User: What surface does this minibinder cover on the bacterial ferric uptake regulation protein?

Target: MKLADKKELLQKYLHEKGLKSTVQRDDIIDTFFKANTHISLEELLKKVRRKNSKIGYATVYRTMKLLTECGIALERQFGDGQTRYEHIPDDSHHDHCICVKCGKIIEFENQKIEHLQKEIADKLNFTVNNHKLELYGLCSKCAD

Starting binder: GSFSSSSSFSSSERRRLAREARRRFQREVREEVRRDGGEVTEEELRVKYNPDFIRDLINIFFQ

In silico complex, binder last:
């Protein structure tokens, strides 16, 4: 799904919730989708304020909740207690390996895993809206 | 990291800052709702009383 399609999906969701489109929200969304990795609300606020210094933390917080609710962002909590957000790529899905020692996050995607998840859901007559796969261990530097 | 040595507060001062941080966050939420035309939910307001969240608010608003 292209960025324009994600924005259109969000605008439809906002309309259903009775919410307006705002310049502040658009600035946050643009900044979030330009982020290359998992970003915290504090980091996102800092980046957004370089473009629009009037944006408050509550606006960033609520925007990310909306993106998560409509399925174009994924909310993650790591072992340090910090919540981070990632955007979901168009044709790729990212699962994560997390180093419990240094906190390094290694992204991966595997179509065989995706197919197995679908097979299990079908056998259980279960509709899957999304999933989260995290593997905890040690990265190559920390395993030495 | 997240533990700057320049941000040390007494217990009473931390309680005061926590109250102010909650009020400021609530005010920002209400201002956004007026701007956007939605509603503030009770669930949303209660979630922000998480101690880790309040610590982060203090750091964002007052440091």
């Amino acid at each position: 799904m292209k960025l324009a399609d994600k924005k259109e999906l969000l605008q439809k969701y906002l309309h259903e919730k009775g919410l307006k489109s705002t310049v502040q929200r658009d600035d946050i969304i643009d900044t979030f989708f330009k982020a290359n990795t998992h970003i915290s609300l504090e980091e996102l606020l800092k980046k957004v304020r370089r473009k629009n210094s009037k944006i408050g933390y509550a606006t960033v917080y609520r925007t990310m909740k909306l993106l998560t609710e409509c399925g174009i962002a994924l909310e993650r909590q790591f072992g340090d207690g910090q919540t981070r957000y990632e955007h979901i790529p168009d044709d790729s899905h990212h699962d994560h390996c997390i180093c419990v020692k240094c906190g390094k996050i290694i992204e991966f995607e595997n179509q065989k895993i995706e197919h197995l998840q679908k097979e299990i859901a079908d056998k259980l007559n279960f509709t899957v809206n999304n999933h989260k796969l995290e593997l905890y261990g040690l990265c190559s530097k920390c395993a030495d | 990291g997240s533990f700057s040595s320049s941000s040390s507060f007494s217990s009473s001062e931390r309680r005061r800052l926590a109250r102010e941080a909650r009020r400021r966050f609530q005010r920002e939420v209400r201002e956004e709702v007026r701007r956007d035309g939605g509603e503030v939910t009770e669930e949303e307001l209660r979630v922000k009383y998480n101690p880790d969240f309040i610590r982060d608010l203090i750091n964002i608003f007052f440091q």

Advisor: It covers a helical patch where target Y57, A58 and Y61 offer nonpolar surface, beside the positively charged target residues K20, R25 and R62. All structures and outcomes here are computed, not measured.

User: Judge the binder's V29->E/R35->E variant: does binding drop?

Advisor: Yes, predicted binding drops. In the starting binder's first helix, V29 rests against target R62, and the R35 backbone hydrogen-bonds to target K20. The variant has no reliable placement, and neither mutation can be blamed alone.

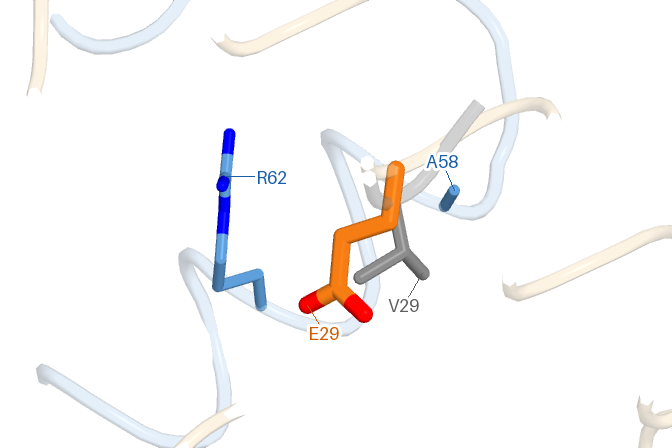
V29->E near target A58 and R62, with the old side chain gray, the new one orange and target residues blue. Dashes in these pictures mark polar contacts in a single prediction; the text goes by what most predictions agree on, which may be fewer bonds.

User: Can you tell me whether E32->R improves or worsens binding?

Advisor: It worsens predicted binding. Binder E32 lies against target T59 and forms a salt bridge with target R62. No dependable pose emerges with arginine, which plausibly turns attraction into repulsion.

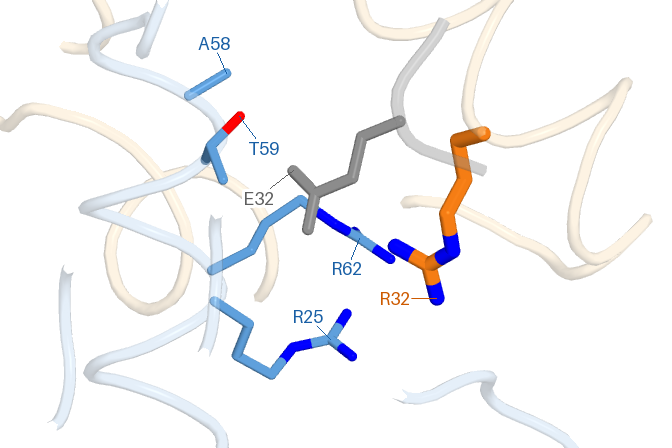
E32->R overlaid on the earlier pose, near target R25, T59 and R62.

User: Does D36->R weaken the interaction?

Advisor: Yes, the modelled interaction weakens sharply. Binder D36, in the first helix, makes a backbone-to-backbone hydrogen bond with target K20 and a salt bridge with target R25. The variant's placement is uncertain, but a positive charge probably suits this basic patch poorly.

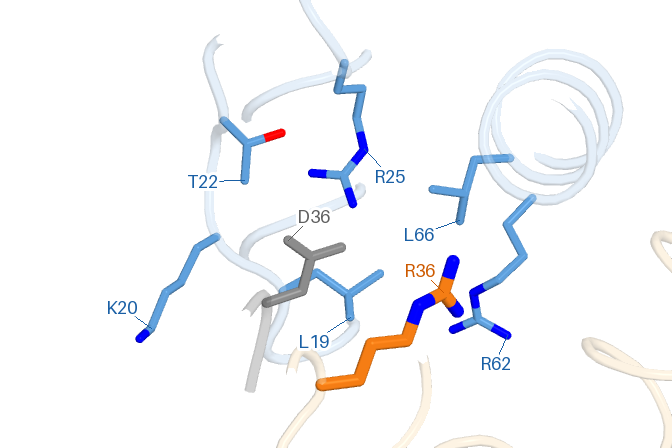
D36->R overlaid on the earlier pose, near target K20, R25 and R62.

User: Is complex formation favoured or disfavoured by D56->Q?

Advisor: Favoured, in the prediction. Binder D56, in the third helix, has no consistent partner, whereas glutamine hydrogen-bonds to target Y57, perhaps thanks to its longer reach. This variant becomes the current lead.

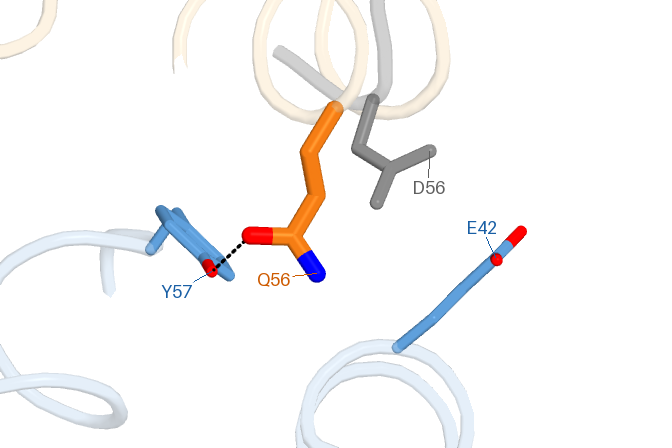
D56->Q near target E42 and Y57.

User: Judge E28->I/F61->W on that lead: does binding drop?

Advisor: Yes, computed binding drops steeply. Binder E28 touches target G56 and A58 and hydrogen-bonds to the backbone of target Y57 and A58, while binder F61 leans on target Y57. Isoleucine's side chain cannot make those bonds, but with paired mutations and no trustworthy pose, the cause stays open.

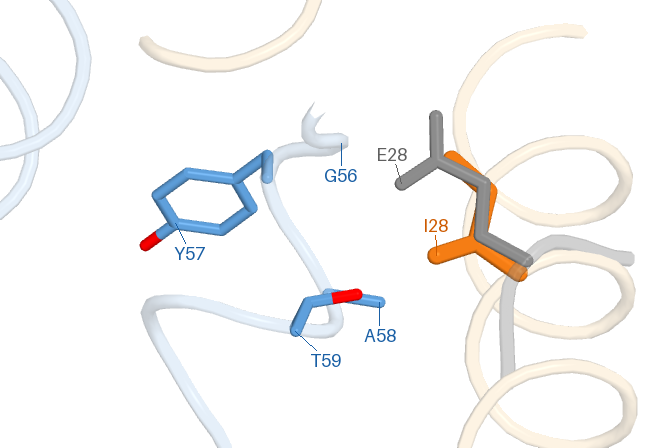
E28->I overlaid on the earlier pose, near target G56, Y57 and A58.

User: Does F25->M improve or worsen binding?

Advisor: It greatly worsens predicted binding. From the binder's first helix, F25 nestles against target Y57, A58 and Y61. Methionine yields no convincing pose, suggesting that a flexible chain cannot replace the broad ring.

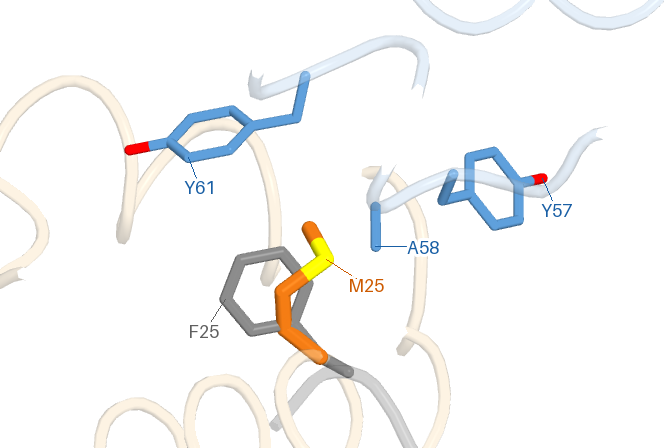
F25->M near target Y57, A58 and Y61.

User: Does D36->Y weaken the interaction?

Advisor: Yes, it is predicted to weaken severely. In the current lead, D36 bonds to the target K20 backbone and rests on target T22. The variant cannot be placed reliably; added bulk and lost charge may both matter.

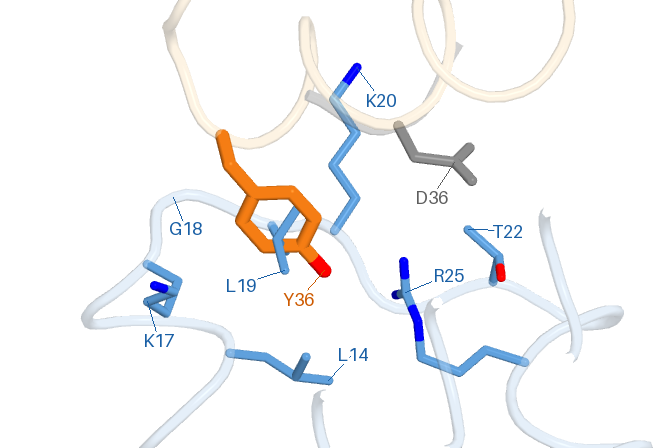
D36->Y overlaid on the earlier pose, near target L19, K20, T22 and R25.

User: Is complex formation favoured or disfavoured by F25->L?

Advisor: Disfavoured, as modelled. Leucine still meets target Y57 and A58 but misses target Y61, and the binder shifts. New contacts include binder Y49 with target Y61, while losses include binder E32's salt bridge to target R25. The ring seems to help set the binder's position.

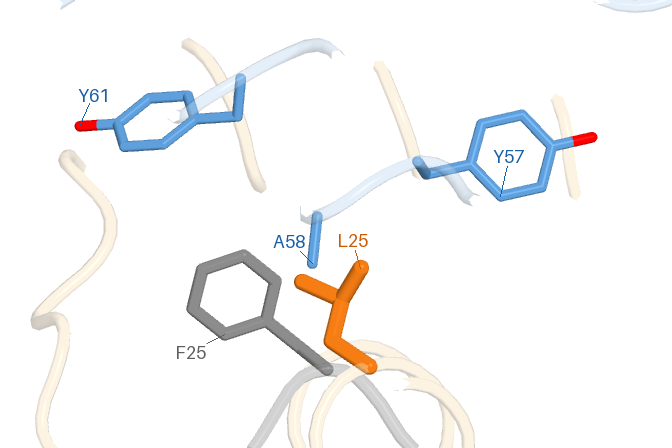
F25->L near target Y57, A58 and Y61.

User: Judge R35->W/D36->H: does binding drop?

Advisor: Yes, predicted binding falls a long way. Binder R35 only grazes target K20 and Q24, while binder D36 holds the target K20 backbone. Losing aspartate is a reasonable suspect, but this step gives no settled pose and isolates neither mutation.

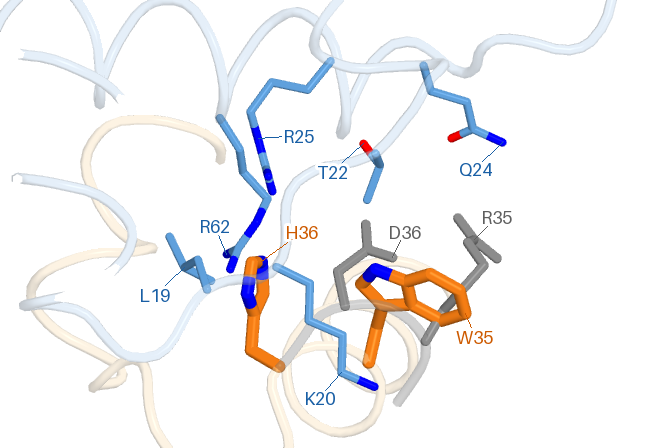
R35->W/D36->H overlaid on the earlier pose, near target K20, Q24 and R25.

User: Can you tell me whether Q26->R/V29->L improves or worsens binding?

Advisor: It improves predicted binding greatly. Binder position 26 has no steady contact before or after, while position 29 switches from target R62 to target A58, a natural nonpolar partner for leucine. Binder R35 now meets target Q24 and hydrogen-bonds to target T59, though binder E32 loses its salt bridges. Both mutations join the current lead, and the credit cannot be divided.

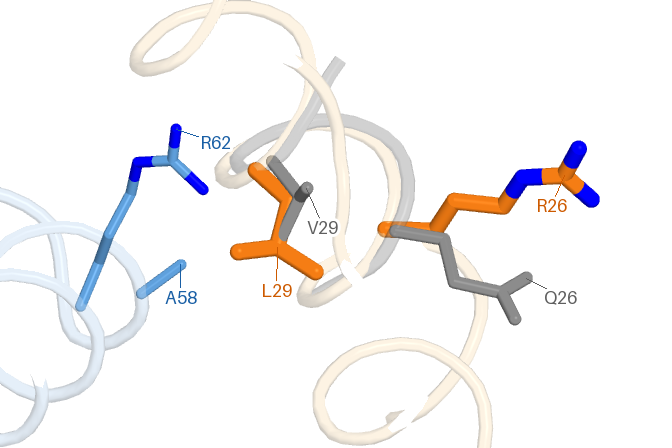
Q26->R/V29->L with target A58 and R62.

User: Does L57->V weaken the interaction?

Advisor: Yes, it weakens the modelled interaction. Both side chains reach target Y57 from the binder's third helix. Elsewhere, binder E32 regains target R25, but binder D36 and E44 lose packing against target L19 and Y61, respectively. The shorter valine may fit less snugly.

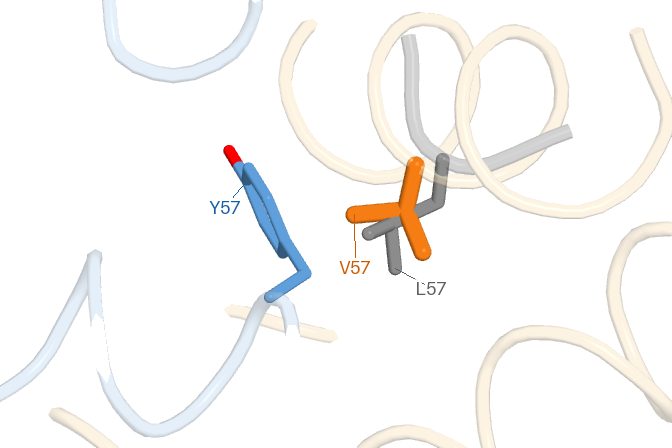
Binder L57->V beside target Y57.

User: Is complex formation favoured or disfavoured by E32->L/F61->D?

Advisor: Strongly disfavoured, by prediction. In the current lead, E32 hydrogen-bonds to target T59 and F61 lies against target Y57. The variant has no reliable pose; removing a polar partner and charging a nonpolar contact could each hurt.

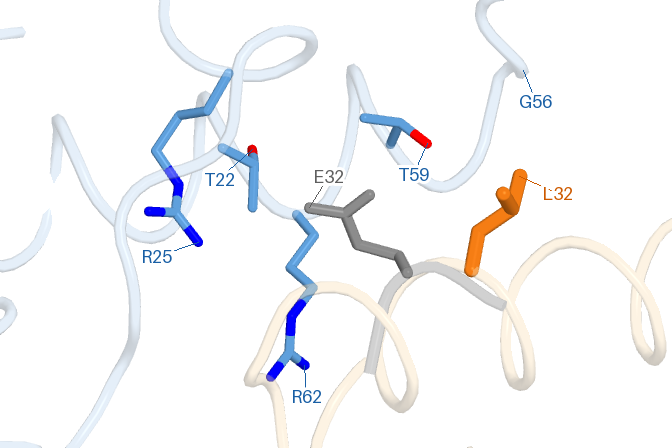
E32->L overlaid on the earlier pose, near target R25, T59 and R62.

User: Judge F53->Y: does binding drop?

Advisor: Yes, expected binding drops. Binder F53, in the third helix, spans target Y57 and Y61, whereas tyrosine meets target L41 and Y61. Binder F61 also leaves target Y57, although binder Q56 recovers a hydrogen bond there that the current lead lacks. The added hydroxyl may disturb the aromatic cluster.

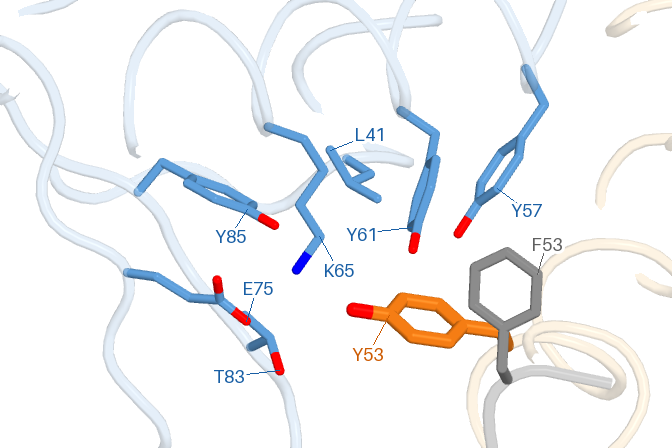
F53->Y near target L41, Y57 and Y61.

User: Does G38->A improve or worsen binding?

Advisor: It worsens computed binding drastically. Either residue in this binder loop only brushes target L19 and R62, yet with alanine, binder D36 loses its backbone bond to target K20 and binder R35 its packing on target Q24. Glycine probably permits a turn that positions these neighbours.

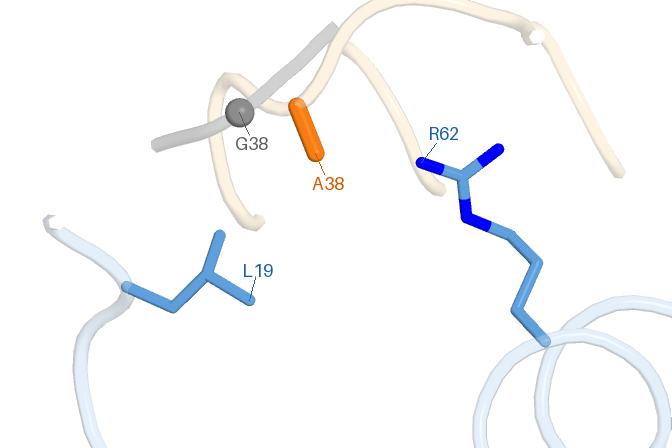
G38->A near target L19 and R62.

User: Does K48->L weaken the interaction?

Advisor: No, the predicted interaction tightens. Neither residue, in the binder's second helix, consistently touches the target, and some packing on target L19 and Y61 disappears, so the contacts do not explain the gain. The current lead takes on this mutation.

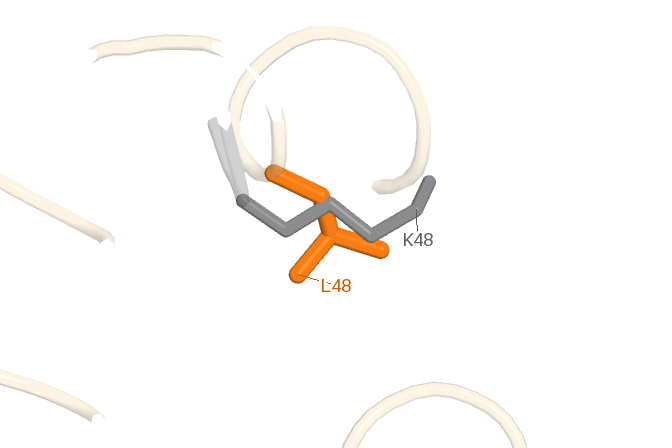
K48->L, with no target residue close enough to draw.

User: Is complex formation favoured or disfavoured by R35->W/E44->D?

Advisor: Disfavoured, as computed. Binder R35 hydrogen-bonds to target Q24 and T59, whereas tryptophan merely skims target K20 and T22. Binder E44, in the second helix, has a salt bridge to target R62 that the shorter aspartate loses. Either loss could be responsible.

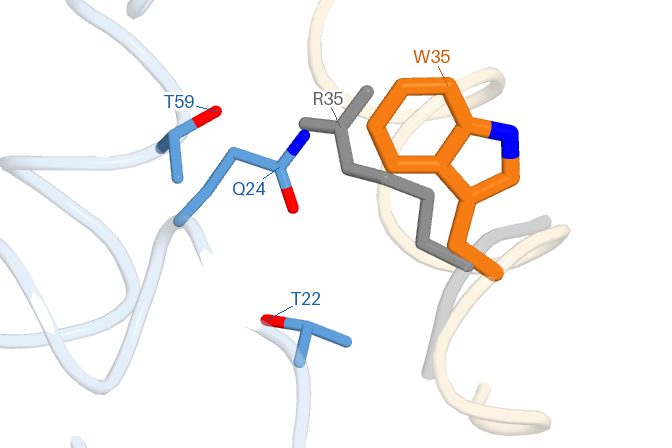
R35->W near target T22, Q24 and T59.

User: Judge D36->W: does binding drop?

Advisor: Yes, predicted binding plunges. Tryptophan spreads over target L19, T22, R25, R62 and L66, but gives up aspartate's backbone bond to target K20 and its salt bridges to target R25 and R62. Extra packing apparently cannot replace those polar links.

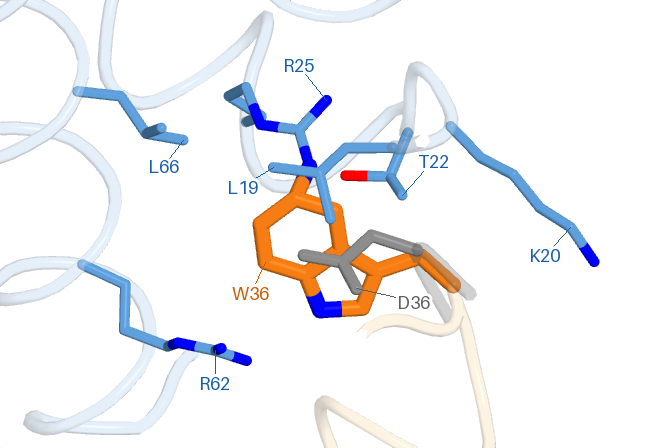
D36->W among target L19, K20, T22, R25, R62 and L66.

User: Can you tell me whether F25->I/D36->F improves or worsens binding?

Advisor: It worsens modelled binding heavily. This step removes both the ring that meets target Y57 and Y61 and the charge that pairs with target R25 and R62. No credible pose remains, and the effects cannot be separated.

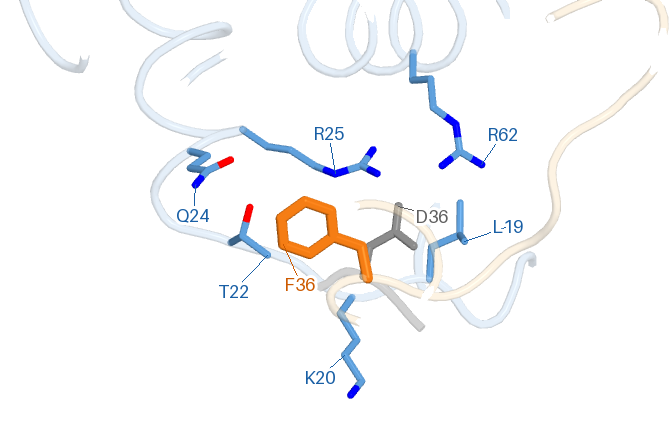
D36->F near target K20, R25 and R62.

User: Does D36->Q/E43->L weaken the interaction?

Advisor: Yes, the predicted interaction is far weaker. Glutamine keeps the backbone bond to target K20 and hydrogen-bonds to target R25, but forms no salt bridges. Binder E43 hardly reaches target Y61 and K65, and leucine finds no steady partner. Lost charge at binder position 36 is a plausible cause, though E43->L may contribute.

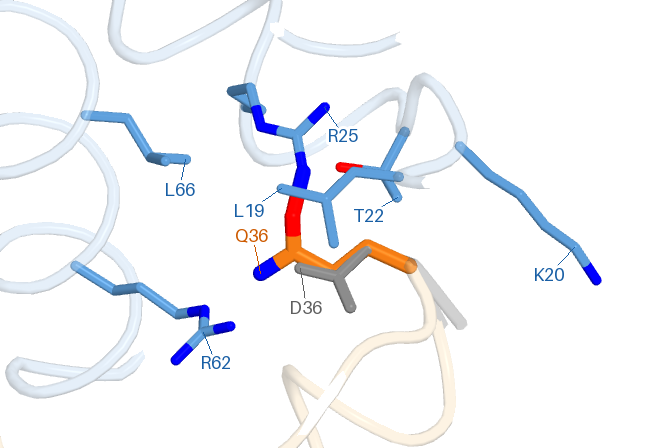
D36->Q near target K20, R25 and R62.

User: Which design ranks highest, and what does this target want?

Advisor: The design carrying Q26->R/V29->L/K48->L/D56->Q, which has a confidently modelled interface and far better predicted binding than the start.

Its sequence: GSFSSSSSFSSSERRRLAREARRRFRRELREEVRRDGGEVTEEELRVLYNPDFIRQLINIFFQ

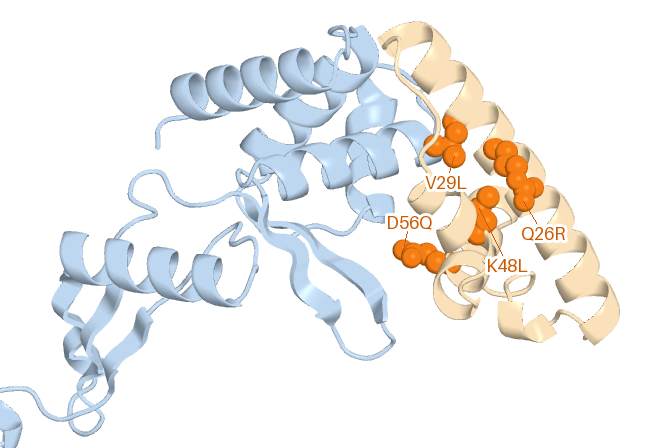
The final complex, with the target pale blue, the binder pale orange and side chains that differ from the start as orange spheres.

The predictions favour a nonpolar binder face over target Y57, A58 and Y61, built from F25, F53, L57, I60 and F61, with binder E28 bonding to the adjacent target backbone. For target R25 and R62 they favour acidic binder residues, E32, E44 and especially D36, alongside R35 for hydrogen bonds and G38 in the loop. They also prefer binder L29 together with R26, plus L48 and Q56, although of these only L29 steadily touches the target in the final model.

On the binder, they argue against positive charge at 32 or 36, bulky or neutral replacements for D36, aliphatic replacements for F25, a hydroxyl at 53, a shorter chain at 57 and even a methyl group at 38.